Client: The target is cytochrome b-c1 complex subunit 7 from green plants: MSSFLQSLLDPKKSWLASLHMKALTTRLRKYGLRYDDLYDPYYDLDIKEALNRLPREIVDARNQRLKRAMDLSMKHEYLPEDLQKMQTPFRSYLQDMLALVKKERAEREALGALPLYQRTIP

The starting antibody Fv, numbered sequentially along each chain, is: VH: QVQLVQSGAEVKKPGASVKVSCKASGYEFDLNGIHWVRQAPGQGLEWMGYINLILDIIKYAQNFQDRVTMTRDTSISTAYMELSRLRSDDTAVYYCARDPGLFPTRGILEYWGQGTTVTVSS VL: DIVMSQSPSSLSASVGDRVTITCKSSQSLLNSFIKINNLAWYQQKPGKSPKLLIYWASSLQSGVPDRFSGSGSGTDFTLTISSLQPEDFATYYCQQNRRLPTFGQGTKLEIK

Backbone model:
């Protein structure tokens, strides 16, 4: 009785934002996805870099969740309800690495993009 | 069942703007992406842009970047595409199309609107 | 931008024929994280919206007859119709979704 009630008292938590978050949480559970799985490395080089730095086990688990979700989505099916309840859609794995990658890029840009240390994008 | 119903045909003069609407039903509008694709008479399909409502991402094809605006009104489940500074070669059928909005299926255009004919002539 | 090239531009065939349409991309469409090829095939009849046939290069969309099949990987892809039916005369497009989507120029399939 608890952090949920404190969330409702937060002036940034409108009833529309709460309904959207609930709908998103439900949809993520239905497909067995985490919010961090939705970031696209092909649209954002910082995401690509962050995924390249993460441990293989975390990236493999992300890839398996994505493959399962892709299959379910195109077949218009969902996970069984028992499995939906076991999901942890907001257990983050990407945000700390992404923040580090962005901080490093900002430091390079503050130094006037000196060519001595550049990452080549393949 | 999923439906995308577009606004009616438009006749415009060069230099004007056109705004085409796409009303969605039969699915969770806020949790899917909407693409816009056009087809000039006798020509192939040309992708114009995409709006992802989950991540609040909008992307435009390079050749439309300066003239196209894609928006939405979630209260009426409607997406909009506005093309400004119209030229005669903007005469085309404009389609909206849905992807699931989830990362692994982004850009797979499963359902299409009926198309909106825009004619640009002096 | 990833350029998509289809061949042939047009094709004449008879009912019952086996038809093959090819599509080549300027870059690999293999998603190295998910291990899928980001290619779709669409059918469009005159005056109608496009219809999704194949996604991920080889996965058949629900409601599409099994005479349609897709194959290929990387940069080279093929749509095959094993026994052409009268309703299959249309224009066919490949489309990549590895990056911002782009379409092939189309292949018009006509009755002979």
């Amino acid at each position: 009785m608890s952090s949920f009630l404190q969330s409702l008292l937060d002036p940034k938590k409108s009833w529309l934002a709460s309904l959207h978050m609930k709908a998103l949480t439900t949809r993520l559970r239905k497909y067995g996805l985490r919010y961090d799985d939705l970031y696209d490395p092909y649209y954002d080089l910082d995401i690509k870099e962050a995924l390249n730095r993460l441990p293989r086990e975390i990236v493999d688990a992300r890839n398996q969740r994505l493959k399962r979700a892709m299959d379910l989505s195109m077949k218009h099916e969902y996970l069984p309800e028992d499995l939906q309840k076991m999901q942890t859609p907001f257990r983050s794995y990407l945000q700390d690495m992404l923040a580090l990658v962005k901080k490093e890029r900002a430091e390079r840009e503050a130094l006037g993009a000196l060519p001595l240390y550049q990452r080549t994008i393949p | 069942q999923v439906q995308l119903v577009q606004s009616g045909a438009e006749v415009k003069k060069p230099g004007a703007s056109v705004k085409v609407s796409c009303k969605a039903s039969g699915y969770e509008f806020d949790l899917n992406g909407i693409h816009w694709v056009r087809q000039a008479p006798g020509q192939g399909l040309e992708w114009m842009g995409y709006i992802n409502l989950i991540l609040d991402i909008i992307k435009y094809a390079q050749n439309f970047q300066d003239r196209v605006t894609m928006t939405r009104d979630t209260s009426i489940s409607t997406a909009y595409m506005e093309l400004s500074r119209l030229r005669s070669d903007d005469t085309a059928v404009y389609y909206c199309a849905r992807d699931p909005g989830l990362f692994p299926t982004r850009g797979i255009l499963e359902y299409w609107g009926q198309g909106t004919t825009v004619t640009v002539s002096s | 931008d990833i350029v998509m090239s289809q061949s042939p531009s047009s094709l004449s065939a008879s009912v019952g024929d086996r038809v093959t349409i090819t599509c080549k991309s300027s870059q690999s469409l293999l998603n190295s994280f998910i291990k899928i090829n980001n290619l779709a095939w669409y059918q469009q009849k005159p005056g109608k919206s496009p219809k999704l046939l194949i996604y991920w290069a080889s996965s058949l969309q629900s409601g599409v007859p099994d005479r349609f099949s897709g194959s290929g990987s990387g940069t080279d892809f093929t749509l095959t119709i094993s026994s052409l039916q009268p309703e299959d005369f249309a224009t066919y497009y490949c489309q990549q979704n590895r990056r911002l989507p782009t379409f092939g120029q189309g292949t018009k399939l006509e009755i002979k």

Consultant: Every structure and binding outcome here is a computed prediction, with no experiment behind it.

Client: Does VL S32V with VL F33L strengthen or weaken the complex?

Consultant: It is predicted to do neither, so the parent sequence stays. In CDR-L1, VL Ser32 only grazes target Tyr42, so valine has little to lose. VL Phe33 rests against target Tyr42 and Asn63, which leucine merely brushes, suggesting the ring is dispensable.

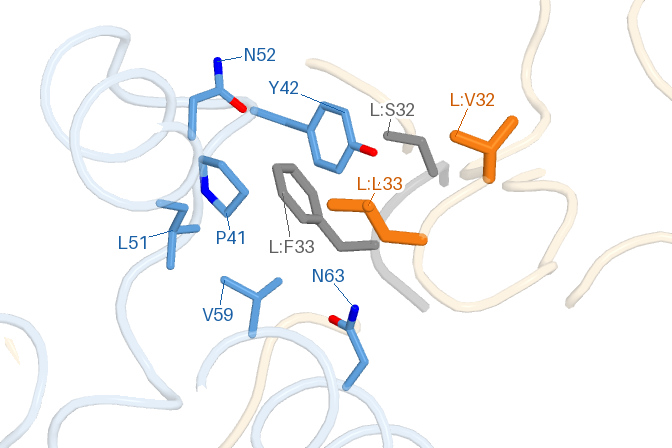
VL F33L and S32V near target Tyr42 and Asn63, with old side chains gray, new ones orange and target residues blue. The close-ups each come from a single predicted structure, whose polar contacts are dashed; a bond that most other predictions lack is treated as absent in the text.

Client: Does binding survive VH L102K and P104E plus VL F33H and W56F intact?

Consultant: No, predicted binding weakens sharply. In the parent, VH Leu102 meets target Tyr31, VL Phe33 meets target Tyr42 and Asn63, and VH Pro104 and VL Trp56 cover target Met70. Burying charges there may be costly, but the variant has no reliable placement to confirm that.

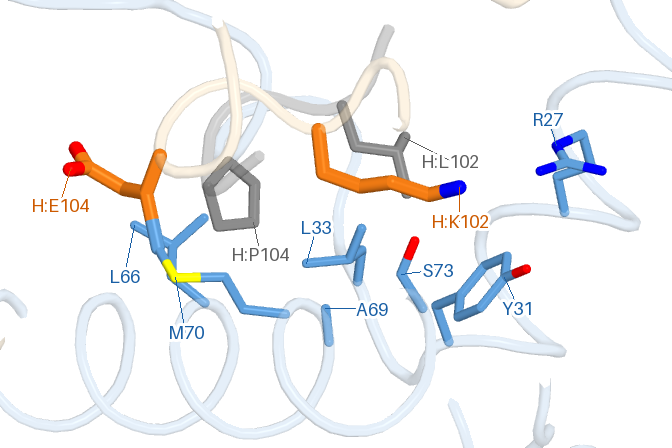
VH L102K and P104E near target Tyr31 and Met70.

Client: What do VH L31F and R106A do to affinity?

Consultant: They leave predicted affinity about level. VH Phe31 keeps target Ala23 and Arg27 but loses Leu24 and a backbone hydrogen bond. Alanine removes VH Arg106's links to target Leu38, Asp40 and Tyr43, including a salt bridge. A new hydrogen bond from VH Tyr111 to target His76 may partly compensate.

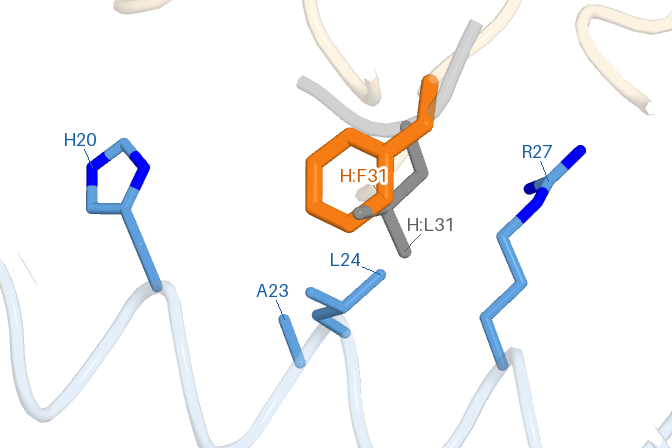
VH L31F beside target Ala23, Leu24 and Arg27.

Client: Would VH L55M bind any differently from the parent sequence?

Consultant: Essentially no differently, as modelled. This CDR-H2 methionine keeps leucine's contacts with target Tyr35 and Leu38 and adds Tyr39, while VH Phe103 loses target Leu38. Either hydrophobic chain seems to fit.

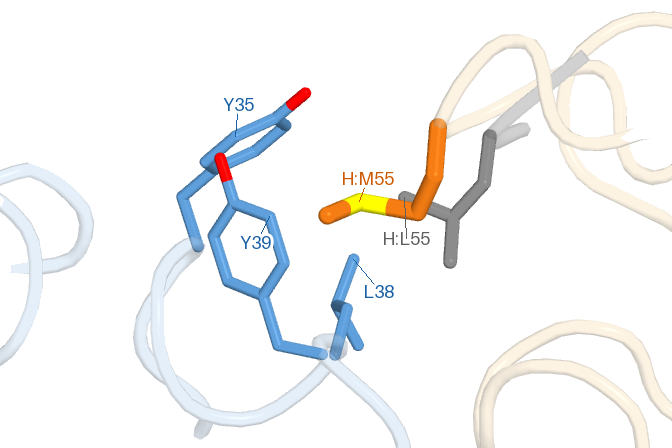
VH L55M with target Tyr35, Leu38 and Tyr39.

Client: After VH P100K and L102G, does binding go down?

Consultant: Yes, predicted binding falls steeply. In CDR-H3, VH Pro100 only skims target Arg27 and Ser73, while VH Leu102 lies against target Tyr31. The variant cannot be placed confidently, so lost packing or an altered loop shape is only a possible cause.

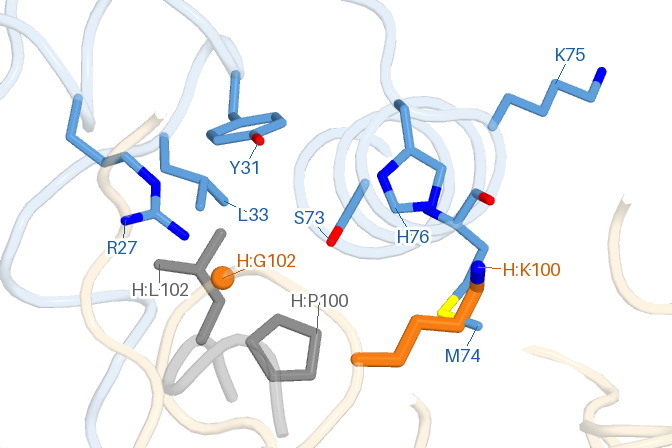
VH L102G and P100K laid onto the parent's pose, near target Arg27, Tyr31 and Ser73.

Client: Does VL F33L with VL I34F strengthen or weaken the complex?

Consultant: It strengthens the predicted complex, and this becomes the parent sequence. VL Leu33 gives up target Tyr42 and lies along the helix bearing Asn63, Leu66 and Lys67. VL Phe34 keeps isoleucine's contacts with target Leu66 and Met70, though not Lys67. Its ring may cover that nonpolar patch better, but neither mutation appears alone.

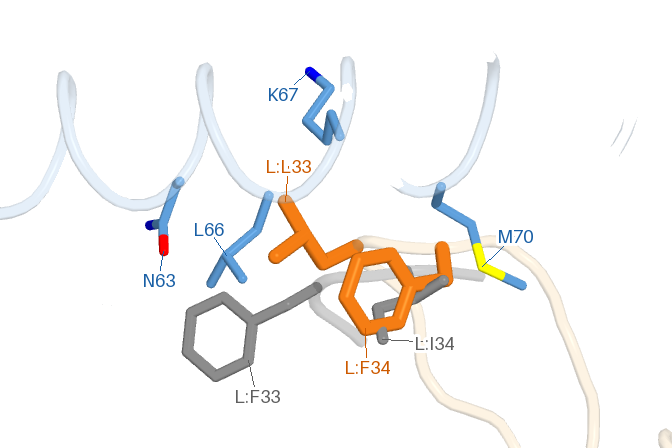
VL F33L and I34F at target Asn63, Leu66, Lys67 and Met70, with the old binder laid onto the new pose.

Client: Does binding survive VH I54L and L102G intact?

Consultant: No, it is predicted to weaken greatly. VH Leu54 trades packing against target Tyr35 and Leu38 for Phe4, and glycine removes VH Leu102's contacts with target Arg27 and Tyr31. Either loss could matter.

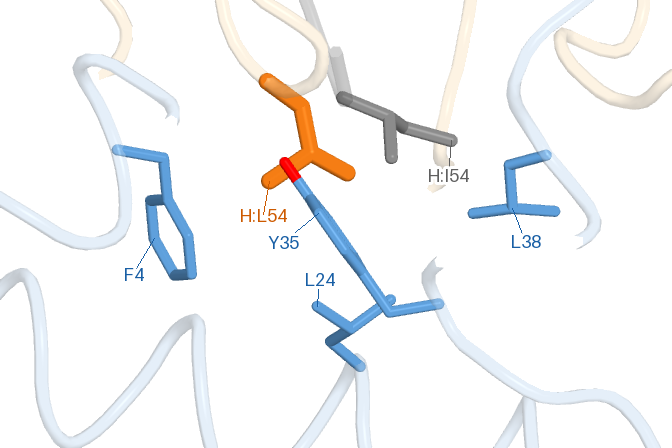
VH I54L among target Phe4, Leu24, Tyr35 and Leu38.

Client: What do VH D30T, N32Y and T105V plus VL F34I do to affinity?

Consultant: They reduce predicted affinity. VH Thr30 and Tyr32 gain hydrogen bonds to target His20 and Arg27 respectively, and VH Val105 reaches target Met70. However, the binder shifts, and VL positions 34 and 36 both leave that methionine, which may outweigh the gains.

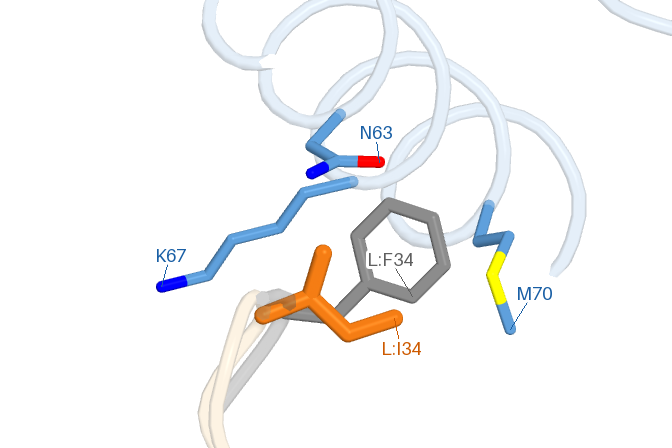
VL F34I near target Asn63, Lys67 and Met70, with the old binder laid onto the new pose.

Client: Would VH Y50A, K59S and L102F plus VL L33V bind any differently?

Consultant: No, predicted binding is much the same. VH Tyr50's contact with target Tyr43 and VH Lys59's salt bridge to target Asp44 disappear, and VL Val33 retains only target Asn63. As the binder moves, VH Phe102 settles among target Leu33, Leu38, Ala69 and Met70, perhaps offsetting those losses.

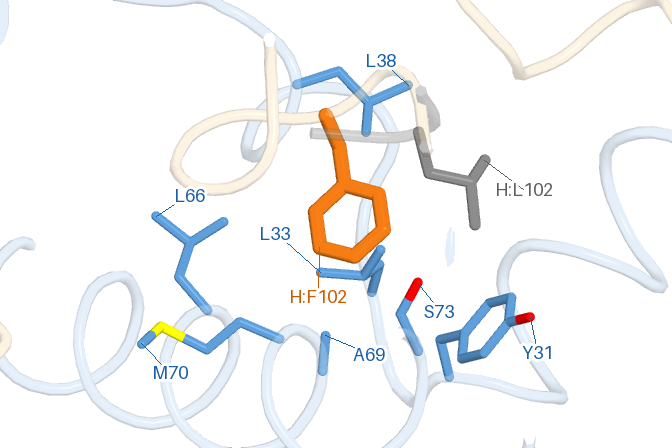
VH L102F among target Leu33, Leu38, Ala69 and Met70.

Client: After VL L33H and F34L, does binding drop?

Consultant: Yes, it is predicted to drop. The more polar VL His33 hardly reaches the helix that leucine lies along, and VL Leu34 lacks the ring's contact with target Met70. The binder also shifts, separating VH Ile54 from target Tyr35.

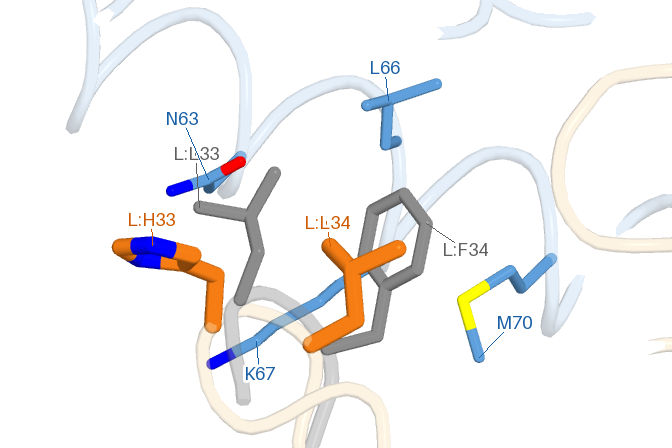
VL L33H and F34L near target Asn63, Leu66, Lys67 and Met70, with the old binder laid onto the new pose.

Client: Does VH D30S strengthen or weaken the complex?

Consultant: Neither, in the prediction. This CDR-H1 serine keeps aspartate's contact with target His20 and adds a hydrogen bond, which apparently is not enough to help.

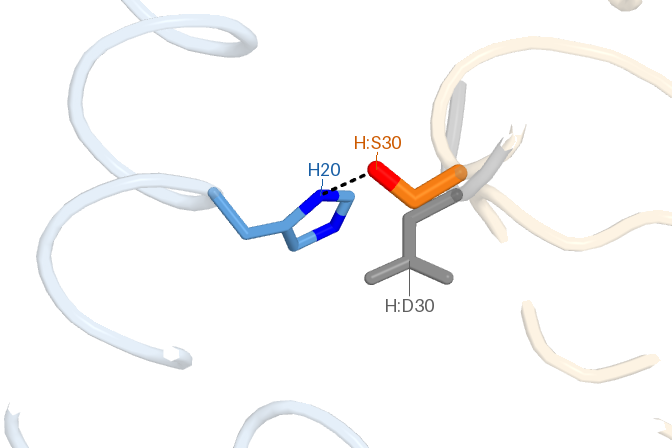
VH D30S beside target His20.

Client: Does binding survive VH L55G and G107R plus VL L33F and I36L intact?

Consultant: No, modelled binding is far weaker. VH Gly55 loses target Tyr35, Leu38 and Tyr39, VL Phe33 keeps only target Asn63, and VL Leu36 loosens from target Met70 as the binder shifts. VH Arg107 gains a salt bridge to target Asp40, but that seems unable to replace so much packing.

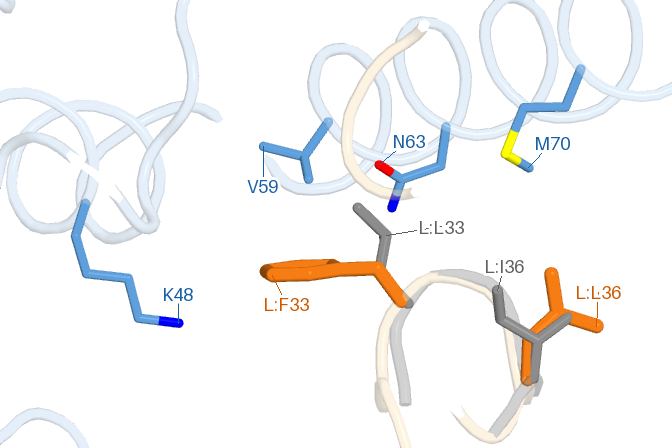
VL L33F and I36L near target Asn63 and Met70, with the old binder laid onto the new pose.

Client: What do VH L31F and P104M plus VL W56Y and L100W do to affinity?

Consultant: Expected affinity hardly moves. In a shifted pose, VH Phe31 exchanges target Ala23 for Leu28, Tyr31 and Leu38. VH Met104 gains target Met70 while VL Tyr56 largely releases it, and VL Trp100 keeps target Tyr43. The exchanges appear to cancel.

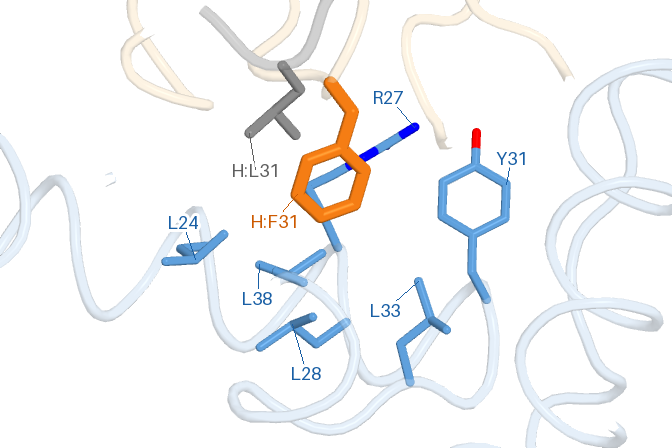
VH L31F among target Leu24, Arg27, Leu28 and Tyr31, with the old binder laid onto the new pose.

Client: Would VH D30T alone bind any differently from the parent sequence?

Consultant: Yes, it is predicted to bind more strongly, and it is carried forward. Threonine keeps the contact with target His20 and adds a hydrogen bond. Serine does that too without benefit, so threonine's extra methyl group may improve the fit or restrain the loop, although the contacts don't settle this.

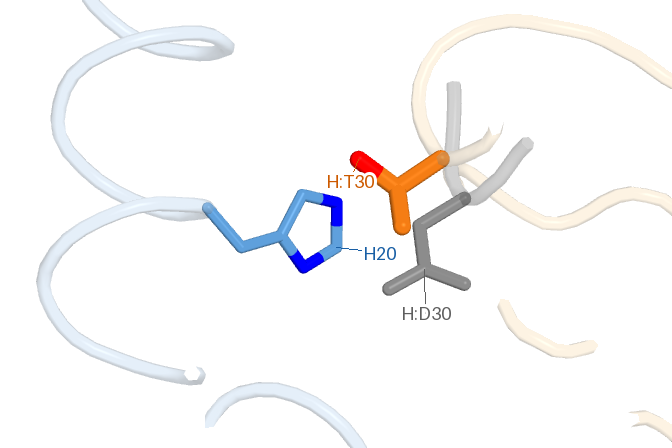
VH D30T beside target His20.

Client: After VH I54F and R106F, does binding go down?

Consultant: Yes, predicted binding drops a long way. VH Phe54 loses the backbone hydrogen bond to target Tyr35, and VH Phe106 leaves target Leu38, Asp40 and Tyr43 for Met70 and Met74. The binder shifts and CDR-H1 loses packing. Since alanine at VH 106 is tolerated in another variant, ring bulk seems a likelier cause than the missing salt bridge alone.

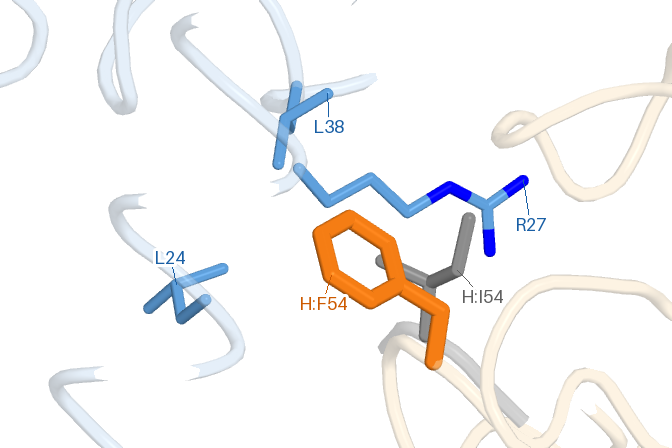
VH I54F near target Leu24, Arg27 and Leu38, with the old binder laid onto the new pose.

Client: Do VH N32Y, P100A and E110D plus VL N38Y strengthen or weaken the complex?

Consultant: They strengthen the modelled complex, and all are kept. VH Tyr32 lies against target Arg27, which asparagine only brushes, and an aromatic face suits arginine's flat, charged group. VH Ala100 loses a backbone hydrogen bond to that arginine, VL Tyr38 just reaches target Met70, and VH position 110 still has no steady contact. No single mutation can take the credit, especially as VH N32Y also appears in a variant predicted to be weaker.

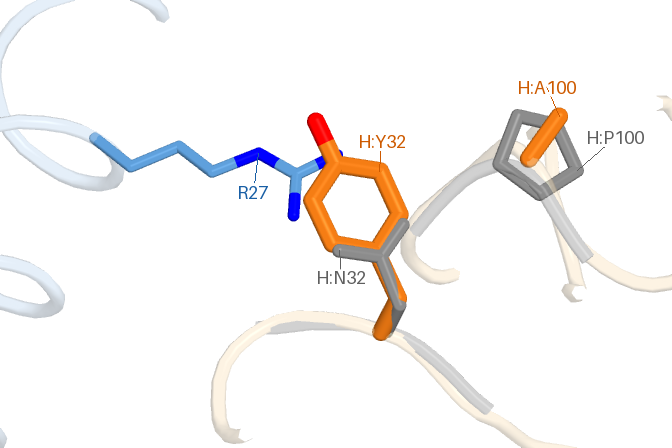
VH N32Y and P100A around target Arg27.

Client: Which design is best overall?

Consultant: The one with VH D30T, N32Y, P100A and E110D and VL F33L, I34F and N38Y, predicted to bind far better than the start: VH: QVQLVQSGAEVKKPGASVKVSCKASGYEFTLYGIHWVRQAPGQGLEWMGYINLILDIIKYAQNFQDRVTMTRDTSISTAYMELSRLRSDDTAVYYCARDAGLFPTRGILDYWGQGTTVTVSS VL: DIVMSQSPSSLSASVGDRVTITCKSSQSLLNSLFKINYLAWYQQKPGKSPKLLIYWASSLQSGVPDRFSGSGSGTDFTLTISSLQPEDFATYYCQQNRRLPTFGQGTKLEIK

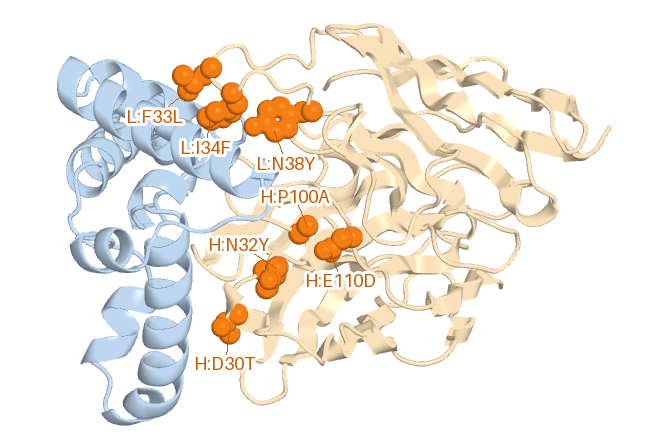
The whole final complex, with the target pale blue, the binder pale orange and side chains that differ from the start as orange spheres.

Client: What does this target want from a binder?

Consultant: The predictions favor hydrophobic coverage of its helices, with polar contacts alongside. VL Leu33 paired with aromatic Phe34, supported by VL Ile36 and Trp56, covers the target from Asn63 to Met74. VH Ile54 and leucine or methionine at VH 55 cover target Tyr35 and Leu38. CDR-H3 favors a large hydrophobic residue at VH 102, beside VH Phe103. Threonine at VH 30 suits target His20, and VH Tyr32 meets target Arg27 in the best combination.

The salt bridges to target Asp40 and Asp44 look expendable, at least separately. The predictions argue against glycine at VH 55 or 102, new charges at VH 100, 102 or 104, and replacing VH Ile54 or VL Phe34, though each of those warnings comes from variants with several mutations.